Refining a minibinder against a bacterial SRPBCC family protein

The target is a bacterial SRPBCC family protein with this sequence: MIRMVKFEISEHINRPVAEVFKYIADPTKLPEWNTIVEEATPSETPVKVGTRVKQRARFLGRKIESTAEVTEHEPDKRFTTKTDRPFPLTISNAFEAEGSGTKLVVMMEGEPGGFFKVGEPILARIAKKQMQAQLDTAKELLEAQVPAER

The starting binder has this sequence: DEDFDEVDYDSFSPADRAAFKKVLRKIEKILDKAEKQGRPLTEEDFEEIFEAVEKHAKKAGGSSPKFKELLEYFLHFLFFFFNFPQ

The predicted pose of the binder on its target:
Amino acid sequence: MIRMVKFEISEHINRPVAEVFKYIADPTKLPEWNTIVEEATPSETPVKVGTRVKQRARFLGRKIESTAEVTEHEPDKRFTTKTDRPFPLTISNAFEAEGSGTKLVVMMEGEPGGFFKVGEPILARIAKKQMQAQLDTAKELLEAQVPAER
Amino acid sequence: DEDFDEVDYDSFSPADRAAFKKVLRKIEKILDKAEKQGRPLTEEDFEEIFEAVEKHAKKAGGSSPKFKELLEYFLHFLFFFFNFPQ
């Protein structure tokens, strides 16, 4: 369907599900594996459905702020956020044990309207490629026993 | 906001639409190159994308201010893809 940005990425991470979930679903860890994000602050702890996450990012000298809402939070299984800017977007994370590690499936869904629907195939390719790079970084950090040694 | 969500792409002149397609083609070439090289997009790639959007926004701005706004909003949207809350 051309009117929707939708893609899915899966990744195997050689760490137990609880460890992967704890890292991926912790907004304060976002800057470690998504390096354009400078800070991400949840409105409350512990994070739960309804928690808002305010984040600040810097890319190419530009500062950007956004806010997302947690719409699913099921420990070791699901973590989903939704934002309305620049258009309604949902990022879903599903976690499943796979051998001694974790299968992480990330899905992005959005409904770009108007002008943006013409560029949707290109937008989806950009988003998928950059999200894959971010997940590769998270995998590397998790598998290297993320920052416990310091 | 939803202001740009309601703008009809087909309401723009053929020249404006052709300019946007040139921007999309430039971005596609950058993506194809990165995919062929097996690498993520870099800041240099995004600087090149930004420059392409700016170039075509300047060409459009004198005769179609709304189209220039949409090109600039499209650029900011590209930046937001890297900020999606997790």

All structures and outcomes described here are computational predictions, and none has been confirmed by experiment.

The first trial makes the substitutions E28->K/F74->M, and the design underperforms the starting binder in silico. On binder helix 2, E28 forms a salt bridge with target R125, whereas lysine sets a like charge beside it. On helix 4, F74 lies against target F115, F116 and L123, but methionine keeps only L123. Either repulsion or lost aromatic packing could be responsible. The starting design remains the running best.

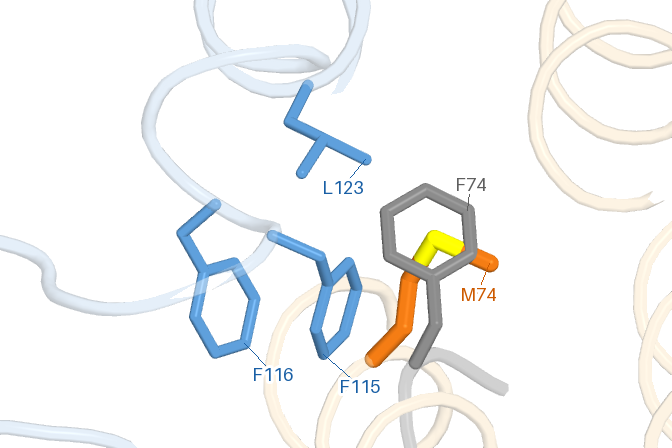
Binder F74->M with target F115, F116 and L123, showing the old side chain in gray, the new one in orange and target residues in blue. Dashes in these pictures mark polar contacts in a single prediction; the description keeps to bonds found in a majority of the models.

Trial 2, F74->L/H76->Q, makes no appreciable difference to the prediction. Leucine only grazes target L123, and glutamine gives up a marginal contact with target R62. The ring at binder position 74 thus seems dispensable, which points to the charge reversal as the likelier problem in the first trial, although neither trial isolates it. The pair is not kept.

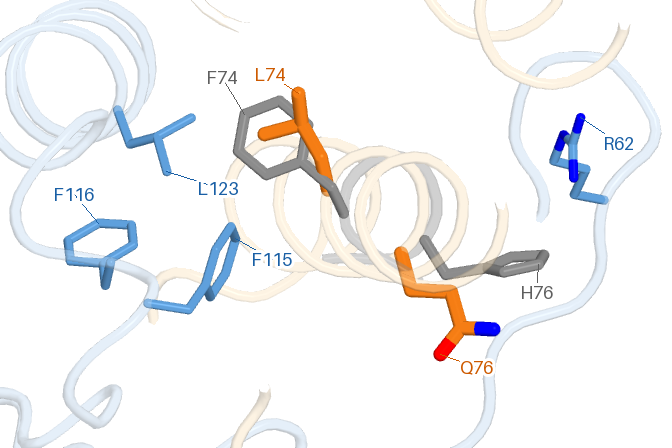
Binder F74->L/H76->Q with target R62, F115, F116 and L123.

In trial 3, F4->A/F20->R is expected to hurt. Binder F4 has little contact to lose, but F20 on helix 2 covers target F115 and V118. Arginine retains only F115, and the binder shifts on the target. A charged group plausibly suits this nonpolar patch poorly, and the running best stands.

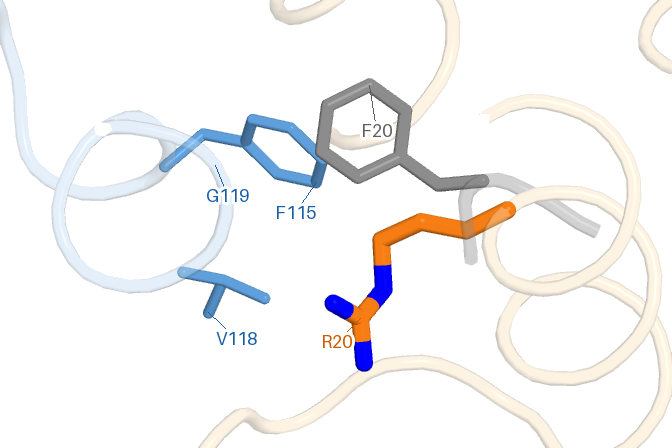
Binder F20->R beside target F115, V118 and G119.

Trial 4 combines F4->N/L41->Q/F84->V and underperforms in silico. Binder N4 makes no steady contact, while loop residue 41 exchanges packing and a backbone hydrogen bond with target Q130 for a hydrogen bond to the backbone of target I126. In the binder's tail, valine keeps target M108 and trades I91 for M131. Salt bridges to target R85 and R125 also disappear, so no single cause emerges. The set is dropped.

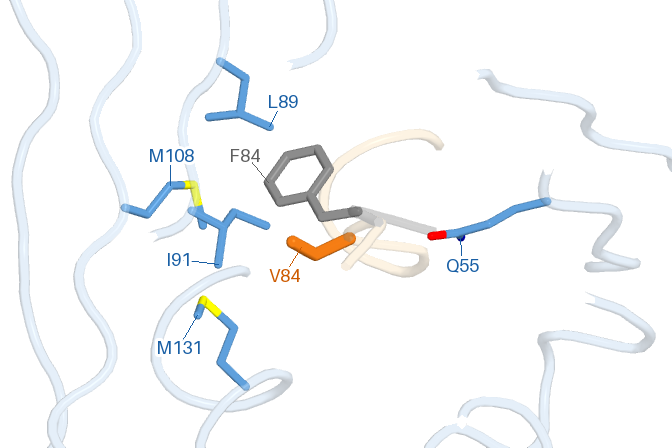
Binder F84->V among target Q55, L89, I91, M108 and M131.

The substitutions of trial 5, Y9->F/I27->A/F84->L/P85->K, are expected to hurt and are set aside. Binder residue 9 loses target F115, and alanine scarcely reaches target I122 and I126, which I27 had covered. As the pose shifts, the binder's tail leaves target I91, M108 and A68 for the neighborhood of T35. The loss of nonpolar contact in several places is a reasonable explanation.

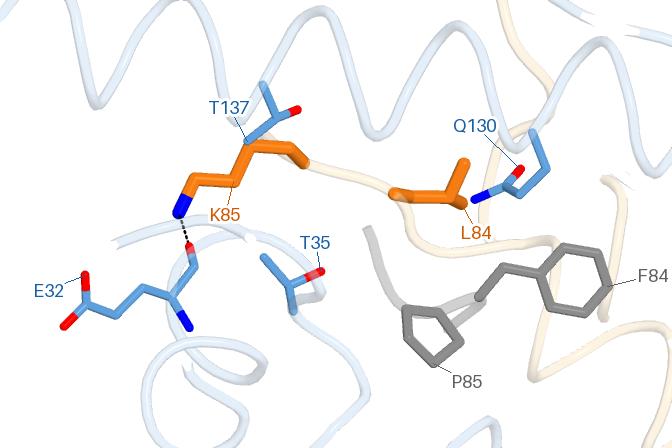
Binder F84->L/P85->K with target E32, T35, Q130 and T137, the old binder overlaid on the new pose.

Trial 6 introduces L70->A/N83->A, and the result outperforms the running best in silico. Alanine at binder position 70 still meets target F115. In the tail, residue 83 gives up target I36, A57 and Q55 and makes a backbone hydrogen bond to target N34. Elsewhere, binder F12 and E43 gain target F115 and F59, respectively. Smaller side chains may let their neighbors settle better. Both substitutions are carried forward.

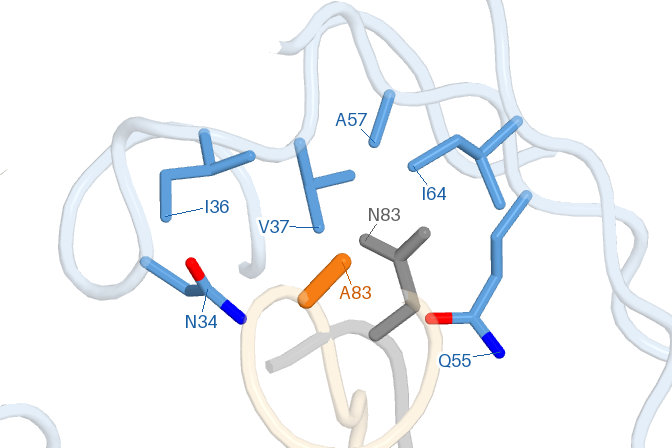
Binder N83->A with target N34, I36, V37, Q55, A57 and I64.

Trial 7, F20->L/L24->E/R39->I/E43->M, is expected to hurt severely. Binder L24 sits against target V118, G119 and I122, of which glutamate keeps only I122, and the leucine at position 20 loses target F115. By contrast, binder I39 preserves the backbone hydrogen bond to target K129, and M43 adds target L60. The damage therefore probably lies on helix 2, where a carboxylate would be costly to bury against a nonpolar surface. Nothing is retained.

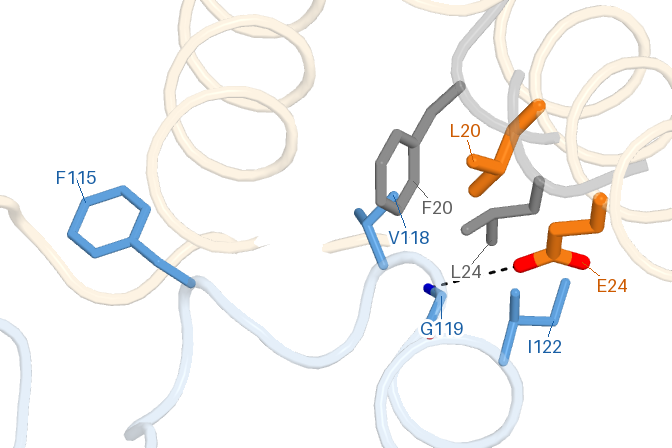
Binder F20->L/L24->E facing target F115, V118, G119 and I122.

With F50->I/F79->L, trial 8 outperforms the running best in silico and replaces it. Binder F50 on helix 3 had touched target F59 and L60, and F79 on helix 4 had touched target F59 and I64. Both replacements lean on target R62 instead. Aliphatic side chains may fit more easily beside these target strands, though the contacts alone do not explain the gain.

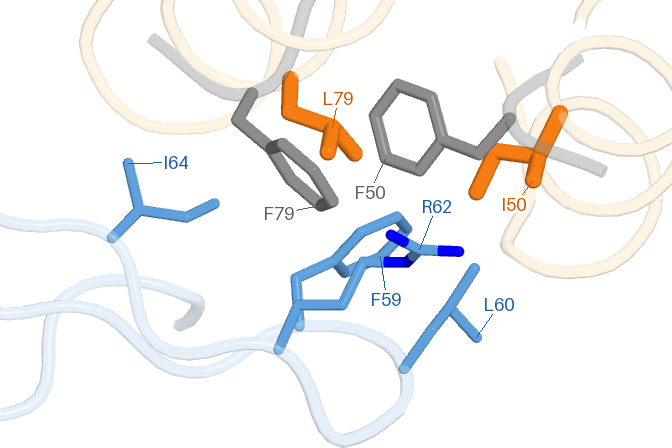
Binder F50->I/F79->L near target F59, L60, R62 and I64.

Trial 9 tests F20->M/L75->Q/A83->L, which underperforms in silico and is discarded. Binder positions 20 and 75 keep their partners. The visible change is in the tail, where L83 reaches target I64 but loses the backbone hydrogen bond to target N34, and neighboring F82 loses its own to target Q130. Extra bulk at position 83 may displace the tail's backbone.

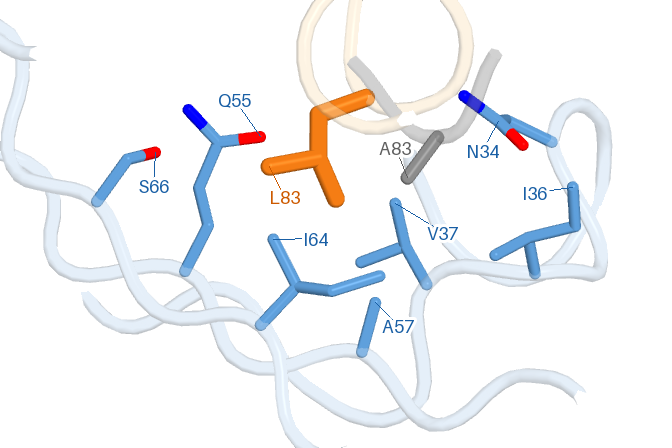
Binder A83->L with surrounding target residues, including N34, Q55 and I64.

In trial 10, F4->L/E43->R/Y73->Q/F77->I is expected to help. Binder L4 rests more firmly on target F116, Q73 keeps that same partner, and R43 holds target L60 while releasing F59. Binder I77 meets target P86, F87, F116 and L123 just as phenylalanine did, so this hydrophobic site apparently needs no ring. These modest changes do not reveal the source of the benefit. The whole set enters the running best.

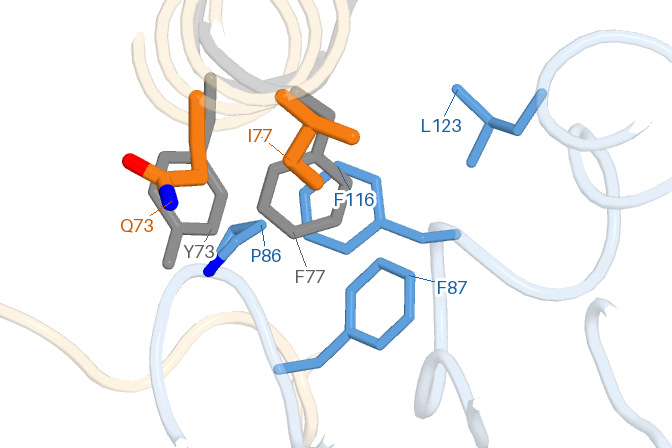
Binder Y73->Q/F77->I against target P86, F87, F116 and L123.

Trial 11 makes L4->I/E54->K/F84->Y, and the design underperforms in silico. Lysine on binder helix 3 abolishes the salt bridge from E54 to target R62, a plausible cost. However, binder residue 4 also moves from target F116 to P86, and Y84 hydrogen bonds to target Q55 while turning from the I64 region toward L89 and I91. Any of these could contribute, and none is kept.

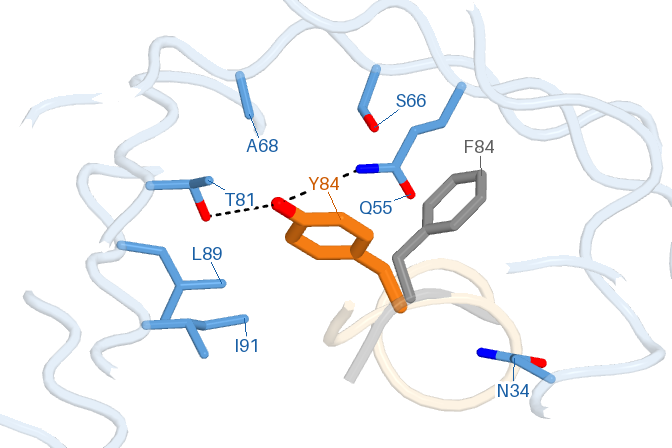
Binder F84->Y with nearby target residues, including Q55, L89 and I91.

Trial 12, E35->D/F81->L/F84->L, is expected to help. Aspartate on binder helix 2 keeps the salt bridge to target R125 and adds one to K129. Binder L81 withdraws from target F87, L89 and M108 to lie along L123, I126 and A127 of the target helix. Binder L84 nestles against target M108, Q130 and M131 and makes a backbone hydrogen bond to N34. Charge pairing and a reseated tail may both matter, and all three substitutions are adopted. F84->L also appeared in trial 5, a reminder that a group's outcome is no verdict on each member.

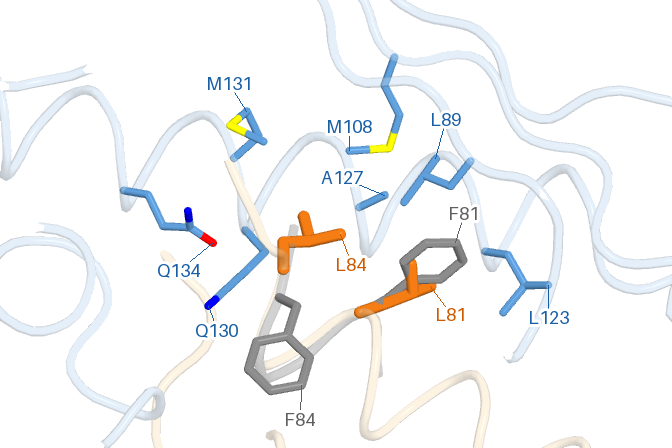
Binder F81->L/F84->L amid target residues including M108, L123, A127, Q130 and M131.

The design in trial 13 carries D32->E/E54->A/F80->L/Q86->I and underperforms in silico. Binder positions 32 and 54 lose their salt bridges to target R125 and R62. Binder F80 had filled a site lined by target S66, T83, P86, F87 and L89, whereas leucine reaches only I64 and P86. The terminal isoleucine forfeits hydrogen bonds to target T81 and N93. Each loss is a credible cause, and the running best is unchanged.

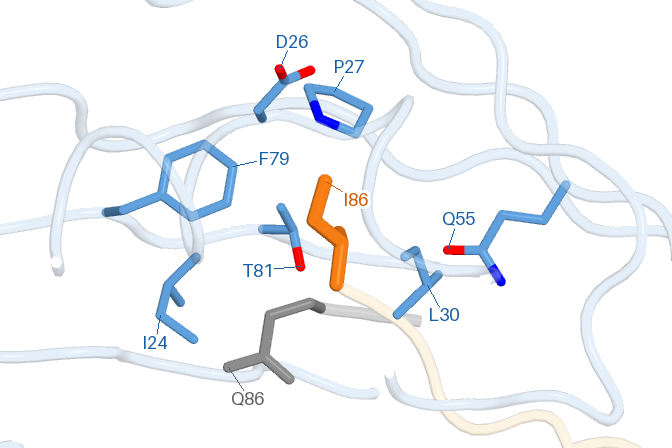
Binder Q86->I with target residues including P27, L30, F79 and T81.

For trial 14, L81->Y/L84->T is expected to hurt. Tyrosine regains target F87 and M108, much like the earlier phenylalanine, but leaves I126. Threonine keeps the backbone bond to target N34 and contact with M131, yet trades M108 and Q130 for Q134. Both bring a hydroxyl into largely nonpolar surroundings, which may be unfavorable. The leucines stay.

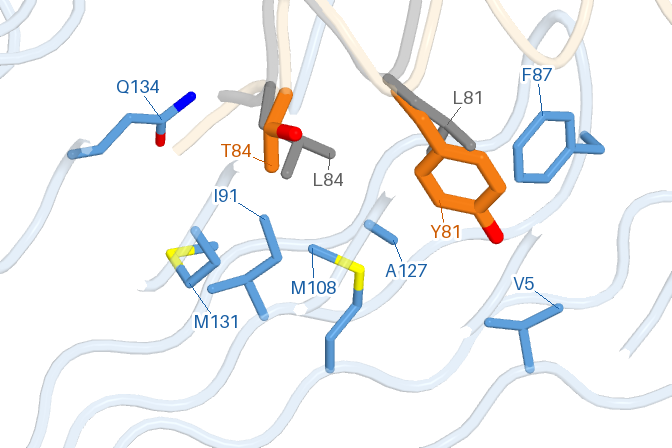
Binder L81->Y/L84->T with target residues including F87, M108, A127, M131 and Q134.

Trial 15 places D5->N/D8->P in binder helix 1 and comes out level with the running best in silico. Asparagine forms hydrogen bonds with the target backbone at P86, G113 and G114, while proline, like aspartate, only brushes target F115. Binder I27, F80 and L81 each lose some packing, perhaps offsetting the new bonds. The pair is not adopted.

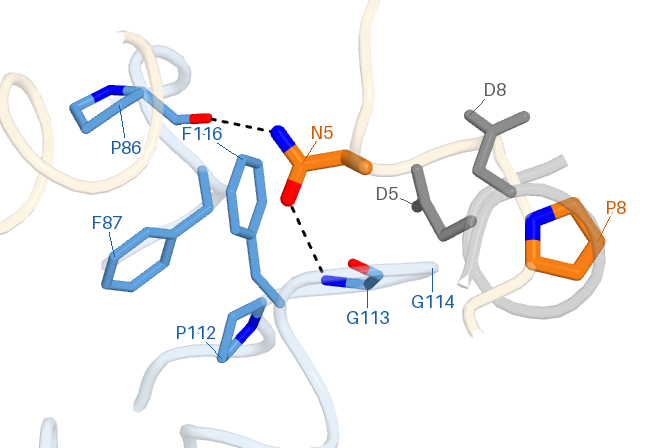
Binder D5->N/D8->P near target P86, G113, G114 and F116, the old binder overlaid on the new pose.

In trial 16, D5->N/H76->E is expected to make little difference. Binder N5 again engages target G113 and G114, while glutamate loses the contact that H76 now makes with target P86. In neither pairing does added contact with this glycine loop bring a net gain, and the running best stays as it is.

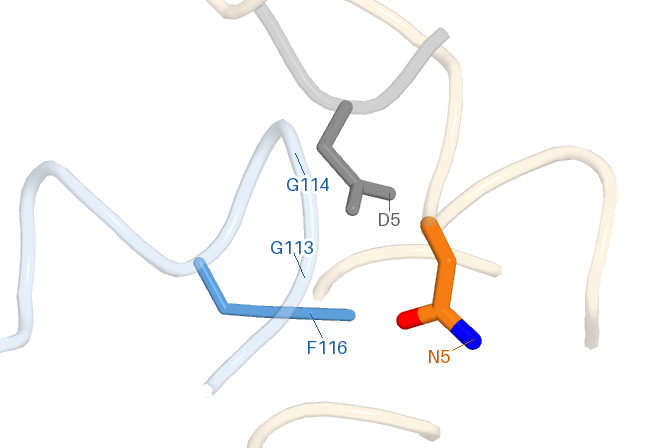
Binder D5->N beside target G113, G114 and F116, the old binder overlaid on the new pose.

Trial 17, L24->W/D32->E/L75->E, underperforms in silico and is set aside. Tryptophan finds no partners beyond the target V118, G119 and I122 already covered by leucine. Binder E75 gains a salt bridge to target R62, but E32 loses the one to target R125, as in trial 13. That repetition suggests that length matters as well as charge at position 32, although the substitution is never tested alone.

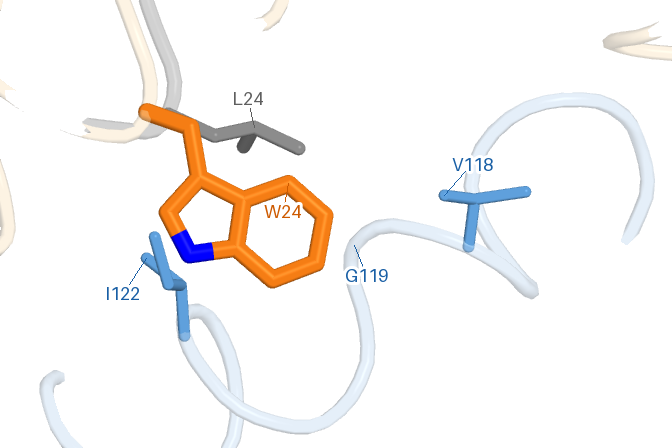
Binder L24->W against target V118, G119 and I122.

Trial 18 applies D8->R/I50->V/L79->M, with an essentially unchanged prediction. Binder R8 has no lasting partner, valine keeps target L60 but loses F59, and methionine matches leucine's contacts with target F59, R62 and I64. This patch seems to tolerate modest changes among nonpolar side chains. The substitutions are not carried forward.

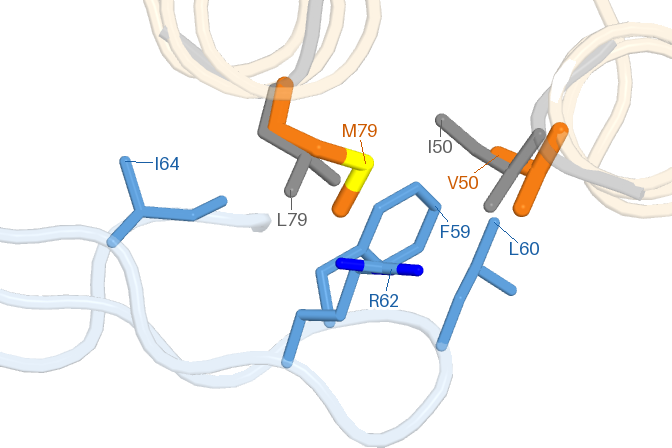
Binder I50->V/L79->M with target F59, L60, R62 and I64.

The best design overall is that of trial 12, which outperforms the start by a wide margin in silico. It carries F4->L/E35->D/E43->R/F50->I/L70->A/Y73->Q/F77->I/F79->L/F81->L/N83->A/F84->L.

Its sequence is: DEDLDEVDYDSFSPADRAAFKKVLRKIEKILDKADKQGRPLTREDFEEIIEAVEKHAKKAGGSSPKFKEALEQFLHILLFLFALPQ

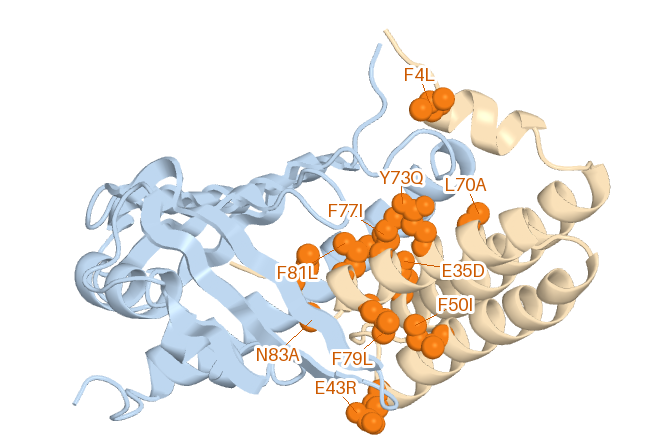
The final complex, with the target in pale blue, the binder in pale orange and side chains that differ from the start as orange spheres.

Against this target, the predictions favor a broad hydrophobic face bordered by acidic residues. Because every trial changes several positions, the individual preferences are inferences. Binder Y9, F20, L24, I27 and L31 cover the nonpolar target surface from F115 to I126, with a ring favored at position 20 and medium aliphatic side chains at 24 and 27. On binder helix 4, I77, F80 and L81 span target P86, F87, F116 and L123, while binder I50 and L79 meet the patch around target F59. Leucine or isoleucine serves well at 50, 77, 79 and 81, whereas position 80 retains phenylalanine. At the border, the favored binder has aspartates at 32 and 35 facing target R125 and K129, and glutamate at 54 facing target R62. Its tail has a small residue at 83, leucine at 84 against target M108 and M131, and glutamine at 86 to hydrogen bond with target T81 and N93.

The predictions disfavor designs that put charge at binder position 20 or 24, lysine opposite target R125 or R62, or the longer glutamate at binder position 32. They also weigh against designs with added bulk at binder position 83 or hydroxyl-bearing side chains at 81 and 84.